The target is the ribonuclease P protein component from Hahella.

Target sequence: MSTYEFPRSLRLLKPGDFRNVFEQAEYKAGHPALLLLARSNQCNCPRLGLVIAKRNVKLSTGRNRVKRIIRDRFRLQQHQLPPIDIVVIARRPLADIDNAELHQCMVKLLAKLSRQYESNPPDRSSSSTA

Starting nanobody, numbered sequentially along the chain: QVQLVESGGGLVQAGGSLRLSCAASGLTDDFYYMAWFRRAPGKEREFVAAINLIMGLPYYADSVKGRFTISRDHAKNTVSLQMNSLRPEDTAVYYCAALEGIEFPRIYRAENYDYWGQGTRVTVSA

Modelled complex:
């Protein structure tokens, strides 16, 4: 029986985790409201980090709404995702996207990352240069 | 339309400090990095420092690590370069540049940057 919980082990929590994705992104998926960057990890699971800045989503209730929806979609799709670290970056139109559209957007973007992973799996030799 | 204006250059003795600033206007959400490059007399432009505009993550050339600090001011839409412990070999024209796109390896090569300032001269005397 698969669990759909969102424990700390599925979260990017340290600045270094985010830096690694920005520096060594292997996959990306874009939308006018969101940008997803991803990099393969050494875990058995996908992980999620969010960058939802006030300059992109002004109201705190709006930021909480978009974070909740993004986390929920990730949590529900976690067993279909490869072992990648994903950073979700807000763009200005994100504040204006409705709940249904945001859910659909996340489904498409996560699927795009999965297809990219399958088409271009990680290069093991590059991980030794850190 | 994107415009970048540098300021803060000048003459300083070795071991001294200068602070460069780059005022940016017209940047859209598609700009993810700003950087400083420099061109010394008789040399090609070289990467000095860059900053990720999303989280403020800084990146430095090995030659300036520990001496230079890149930062940004969200409110004023400016990027600054604090240069400490200056050496004569830091003498150059310093350029501010903006990069459209998120791909990290592109930050190190001047030809990947879409917009440039006019440059500000830094002279470090022995």
């Amino acid at each position: 029986m698969s669990t759909y919980e969102f424990p700390r082990s599925l979260r990017l929590l340290k600045p270094g985790d985010f830096r690694n994705v920005f520096e060594q992104a292997e996959y990306k998926a874009g939308h006018p409201a969101l940008l997803l960057l991803a990099r393969s990890n050494q875990c058995n699971c996908p992980r999620l980090g969010l960058v939802i800045a006030k300059r992109n989503v002004k109201l705190s209730t709006g930021r909480n709404r978009v974070k909740r929806i993004i986390r929920d979609r990730f949590r529900l799709q976690q067993h279909q995702l490869p072992p990648i670290d994903i950073v979700v970056i807000a763009r200005r139109p994100l504040a204006d996207i409705d709940n249904a559209e945001l859910h659909q957007c996340m489904v498409k973007l996560l699927a795009k990352l999965s297809r990219q992973y399958e088409s271009n799996p990680p290069d093991r030799s590059s991980s030794s240069t850190a | 339309q994107v415009q970048l204006v540098e300021s803060g250059g000048g003459l300083v003795q070795a071991g001294g400090s200068l602070r460069l600033s780059c005022a940016a206007s017209g940047l859209t959400d598609d700009f993810y990095y700003m950087a400083w490059f420099r061109r010394a007399p008789g040399k090609e432009r070289e990467f000095v420092a860059a900053i990720n505009l999303i989280m403020g993550l800084p990146y430095y050339a090995d030659s300036v690590k520990g001496r230079f600090t890149i930062s940004r001011d969200h409110a004023k839409n400016t990027v600054s370069l604090q240069m400490n412990s200056l050496r004569p070999e830091d003498t150059a024209v310093y350029y501010c540049a903006a990069l459209e796109g998120i791909e990290f390896p592109r930050i190190y090569r001047a030809e990947n940057y879409d917009y440039w300032g006019q440059g500000t001269r830094v002279t470090v005397s022995a």

Every statement about binding rests on a prediction of the interface, so structures and outcomes alike are computed, not measured.

The first trial is N52L/I54L in CDR2, and this variant is predicted to bind less strongly than the start, which stays the incumbent. The binder's N52 only grazes target F22, while I54 sits against a hydrophobic patch formed by target F22, V51 and I89. The variant cannot be placed reliably, so the contacts do not explain the loss.

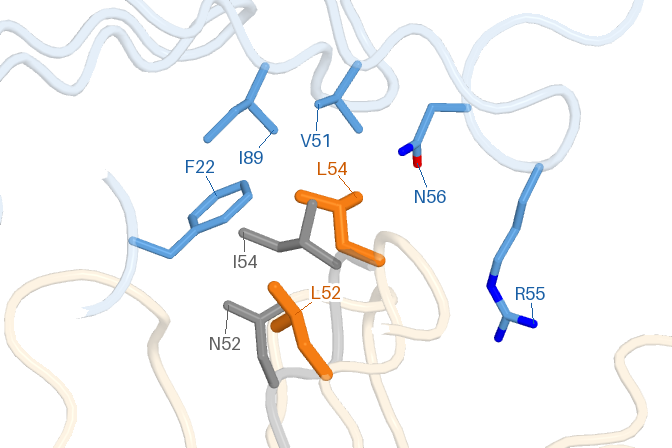
N52L/I54L near target F22, V51 and I89, with old side chains gray, new ones orange and target residues blue. Here and below, any dashes link polar atoms that lie close in one sampled model; the text goes by what most predictions agree on, which may be fewer bonds.

For N52L/I54L/L57F, predicted binding moves sharply upward, and all three changes are carried forward. L52 now rests on target F22, L54 covers the same patch as the isoleucine, and F57 adds target F18 to the leucine's contacts with R19 and F22. In CDR1, D29 lets go of target R92, while D30 gains a salt bridge to target R55 and F31 reaches target I89. Only L57F separates this variant from the previous one, so the larger aromatic side chain appears to make the difference.

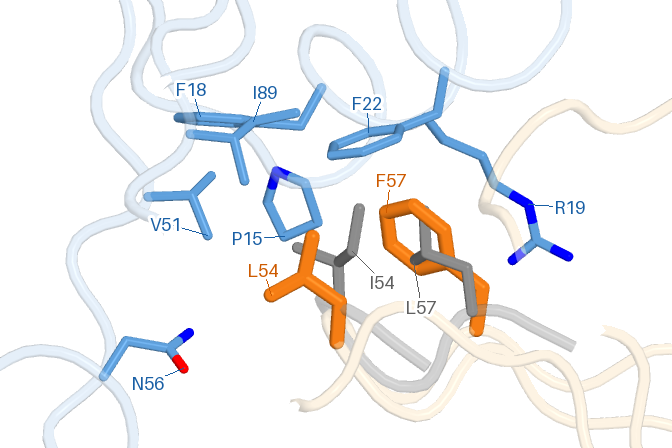
I54L/L57F with target F18, R19, F22, V51 and I89.

The predicted effect of L27Y/L52T/F104Y, judged against the incumbent, is a large reduction in binding. L27 in CDR1 has no lasting contact, L52 lies on target F22, and F104 in CDR3 leans on target E23. A small, polar threonine may serve F22 poorly, but with three changes and no dependable structure, none can be singled out.

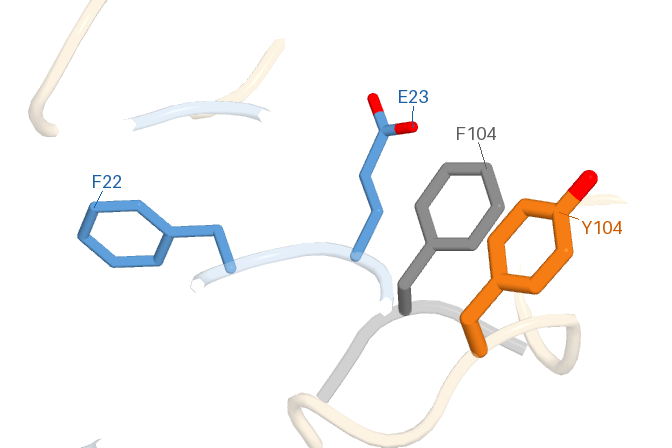
F104Y laid onto the earlier design's pose, beside target F22 and E23.

On F31I/M55G/A110P, the computed call is strongly unfavorable. F31 lies against target L35, I89 and R91, M55 in CDR2 against target F18, F22 and V51, and A110 in CDR3 makes no steady contact. Glycine removes a hydrophobic side chain and proline restricts the backbone. Either could hurt, but the variant's placement is too uncertain to tell.

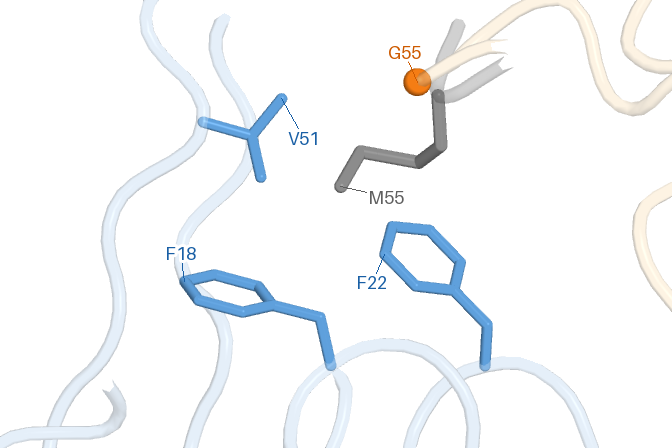
M55G laid onto the earlier design's pose, with target F18, F22 and V51.

With M55R/P58T present, the binder's hold is expected to loosen greatly. No convincing pose emerges. Arginine would bring a charge into the methionine's nonpolar surroundings, and losing P58 may reshape the CDR2 backbone that hydrogen-bonds to target R19. This trial cannot separate the two.

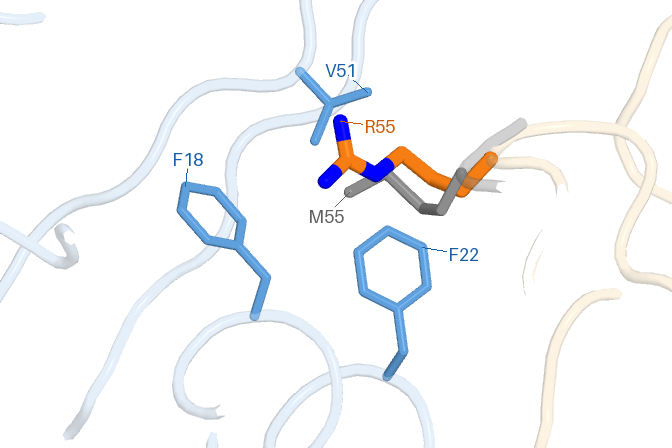
M55R beside target F18, F22 and V51.

The M55Y variant is predicted to bind far less tightly than the incumbent. Here the loss belongs to position 55 alone. There is no trustworthy model of this complex, but a rigid, hydroxyl-bearing ring presumably fits poorly where flexible methionine settles among target F18, F22 and V51.

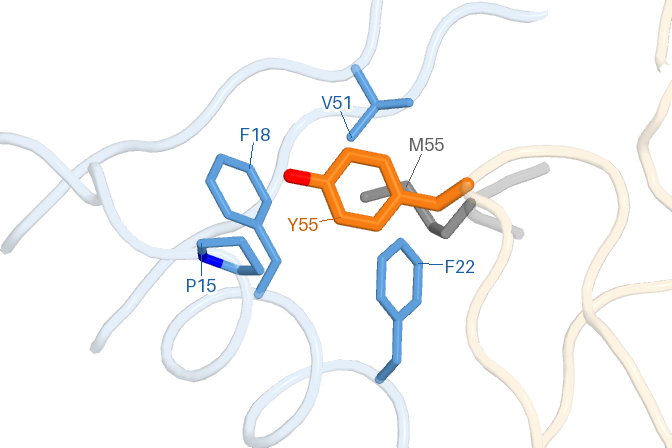
M55Y among target P15, F18, F22 and V51.

The Y59N variant is expected to bind much more strongly, and it becomes the incumbent. The CDR2 tyrosine lies against target R19 and E23 and hydrogen-bonds to E23, whereas asparagine keeps only the hydrogen bond. A compact polar group may suit this charged stretch of helix better, though the contacts alone do not explain so large a gain.

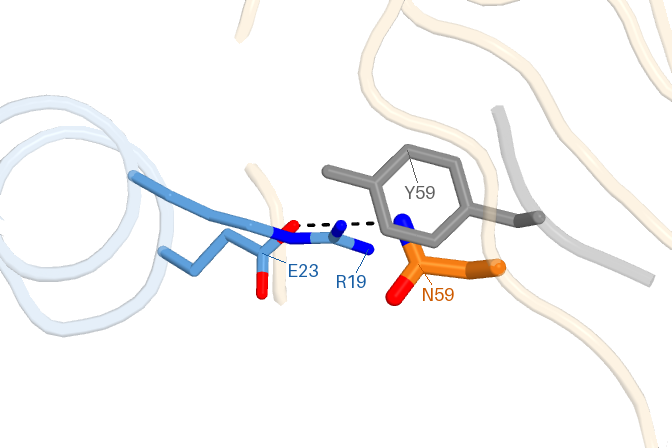
Y59N with target R19 and E23.

For Y108F, predicted binding shows essentially no movement, and the incumbent stays. Neither ring at this CDR3 position keeps in contact with the target, which fits the hydroxyl being dispensable.

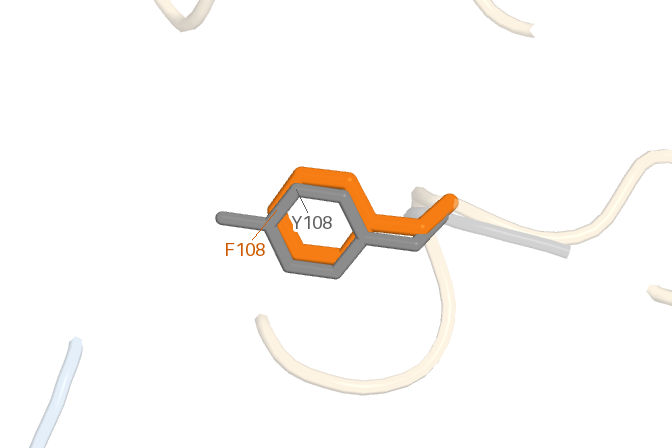
Y108F, with no target residue close enough to draw.

The modelled effect of M55R alone is a large reduction in binding. The incumbent's methionine touches target F22 and V51, and the arginine variant finds no reliable pose. Arginine is therefore damaging without P58T, plausibly because burying a charge on this patch is costly.

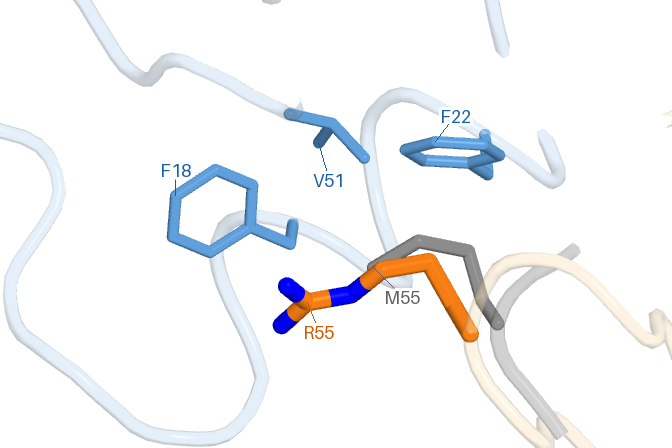
M55R with target F18, F22 and V51.

For F31L/L53M/F104P, the prediction is strongly unfavorable. L31 only brushes target L35, I89 and R91, where phenylalanine makes full contact. Position 53 in CDR2 stays off the target, and P104 still meets target E23. New polar contacts form with target R55, N56 and R91, but the binder's I102 loses target L35. Proline may distort CDR3, although its part is not isolated.

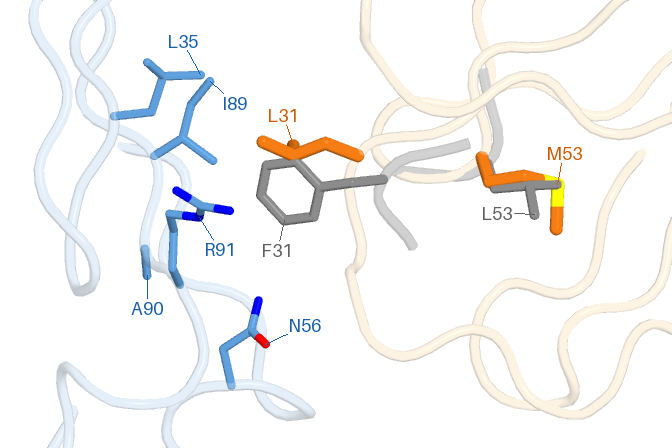
F31L/L53M near target L35, I89 and R91.

With F57I in place, the modelled hold on the target loosens severely. The binder's F57 spans target F18, R19 and F22, and the isoleucine variant cannot be positioned with any certainty. A shorter, β-branched side chain presumably cannot cover that helical face as a flat ring does.

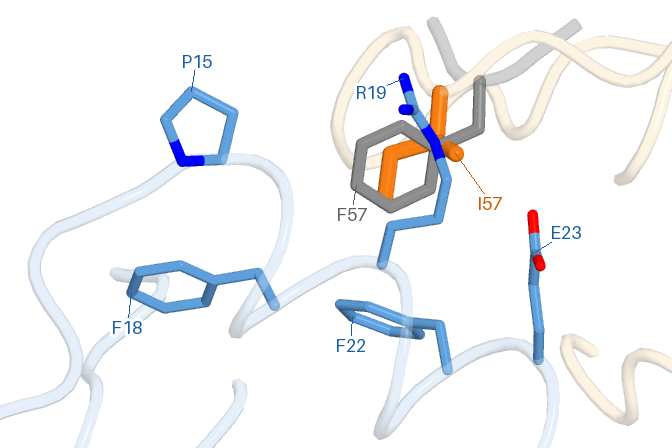
F57I against target P15, F18, R19 and F22.

The F57L variant should, by prediction, bind far less tightly than the incumbent. Leucine keeps target R19 and F22 but no longer reaches F18. This mirrors the second trial and suggests that hydrophobicity is not enough at position 57: the ring's reach and shape matter.

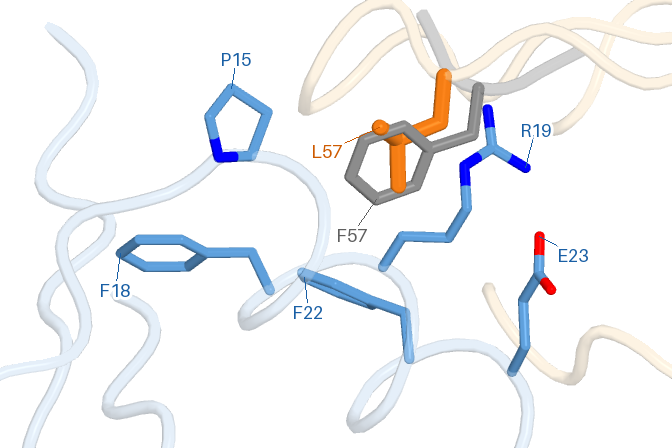
F57L against target P15, F18, R19 and F22.

The L52V variant is predicted to bind less strongly. Both side chains rest on target F22, so no lost contact accounts for the drop. Valine is one carbon shorter and may simply fit the ring less snugly.

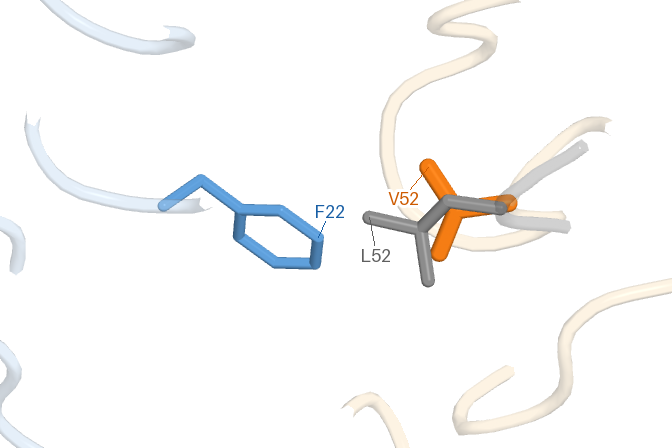
L52V beside target F22.

The computed effect of F31I/Y108F on binding is an improvement, and both changes join the incumbent. Since Y108F alone is neutral and F108 still makes no steady contact, F31I is the likely cause. Yet isoleucine gives up the phenylalanine's contacts with target L35, I89 and R91. Meanwhile the binder's D29 gains hydrogen bonds to target N56 and the R92 backbone and settles against R92, as binder T28 and D30 lose their links to target R92 and R55, respectively. The benefit may be indirect, through a reseating of CDR1.

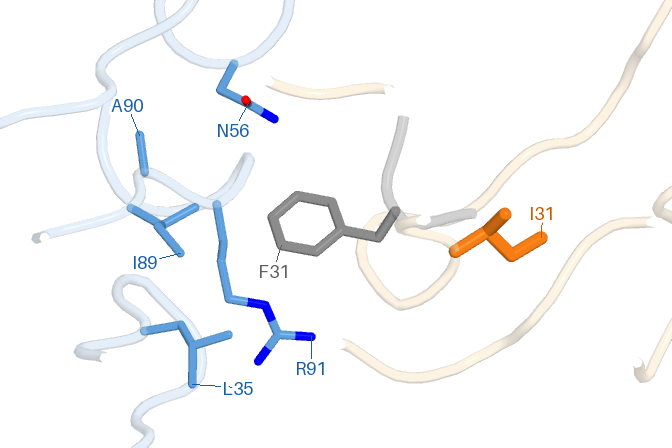
F31I near target L35, N56, I89 and R91.

On D29G/I102D, the predicted verdict is strongly unfavorable. Glycine removes the carboxylate that forms a salt bridge with target R92, and aspartate puts a charge where I102 in CDR3 lies on target F22, L35 and L37. Either could be responsible, and the variant yields no credible complex to help decide.

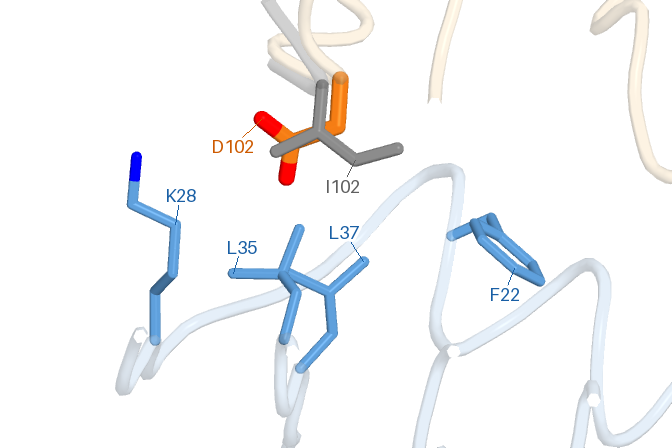
I102D laid onto the earlier design's pose, with target F22, K28, L35 and L37.

With L52D present, the binder's hold is expected to loosen. Aspartate only skims target F22, and the binder's I102 also loses that ring. As with valine, a shorter side chain seems to cover F22 less well, and here it also brings a charge to a nonpolar surface.

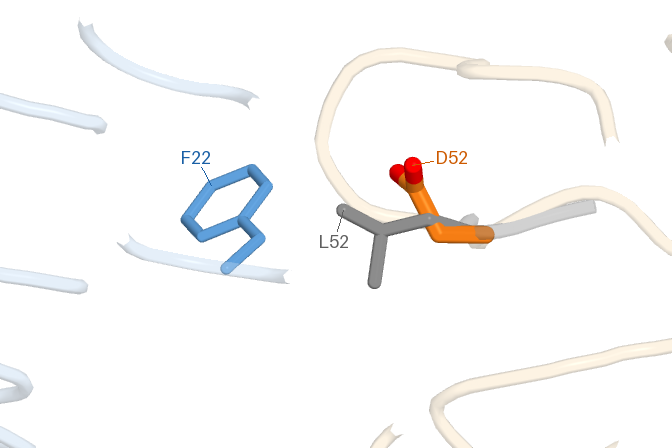
L52D beside target F22.

The best design of the series is F31I/N52L/I54L/L57F/Y59N/Y108F, which has a confidently modelled interface and is predicted to bind far better than the start.

Final sequence: QVQLVESGGGLVQAGGSLRLSCAASGLTDDIYYMAWFRRAPGKEREFVAAILLLMGFPNYADSVKGRFTISRDHAKNTVSLQMNSLRPEDTAVYYCAALEGIEFPRIFRAENYDYWGQGTRVTVSA

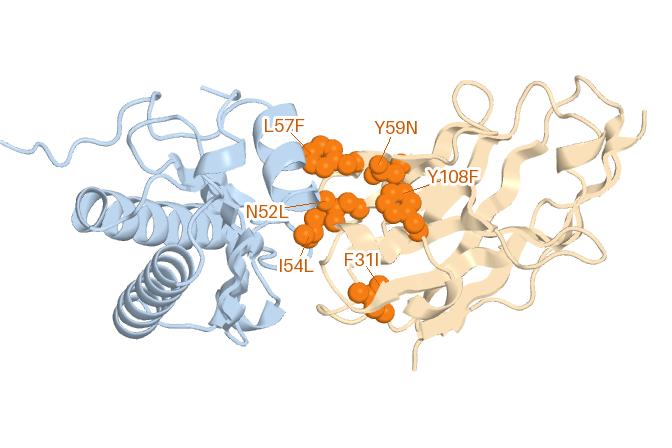
The final complex, with the target pale blue, the binder pale orange and side chains that differ from the start as orange spheres.

What the predictions favor against this target is a hydrophobic cluster around its F22, extending to F18, L35, L37, V51 and I89. On the binder, the clearest preferences are phenylalanine at 57, flexible methionine at 55 and leucine at 52. Aliphatic residues at 54 and 102 complete the cluster, though neither is tested alone.

At the rim, the predictions prefer asparagine to tyrosine at binder position 59, facing target E23, and apparently isoleucine to phenylalanine at 31. The binder's acidic D29, D30 and E103 pair with target R92, R91 and K28, respectively, although their individual worth is untested. The things to avoid are an aliphatic replacement for the ring at 57, arginine or tyrosine at 55, a shorter side chain at 52, and charge within the hydrophobic cluster.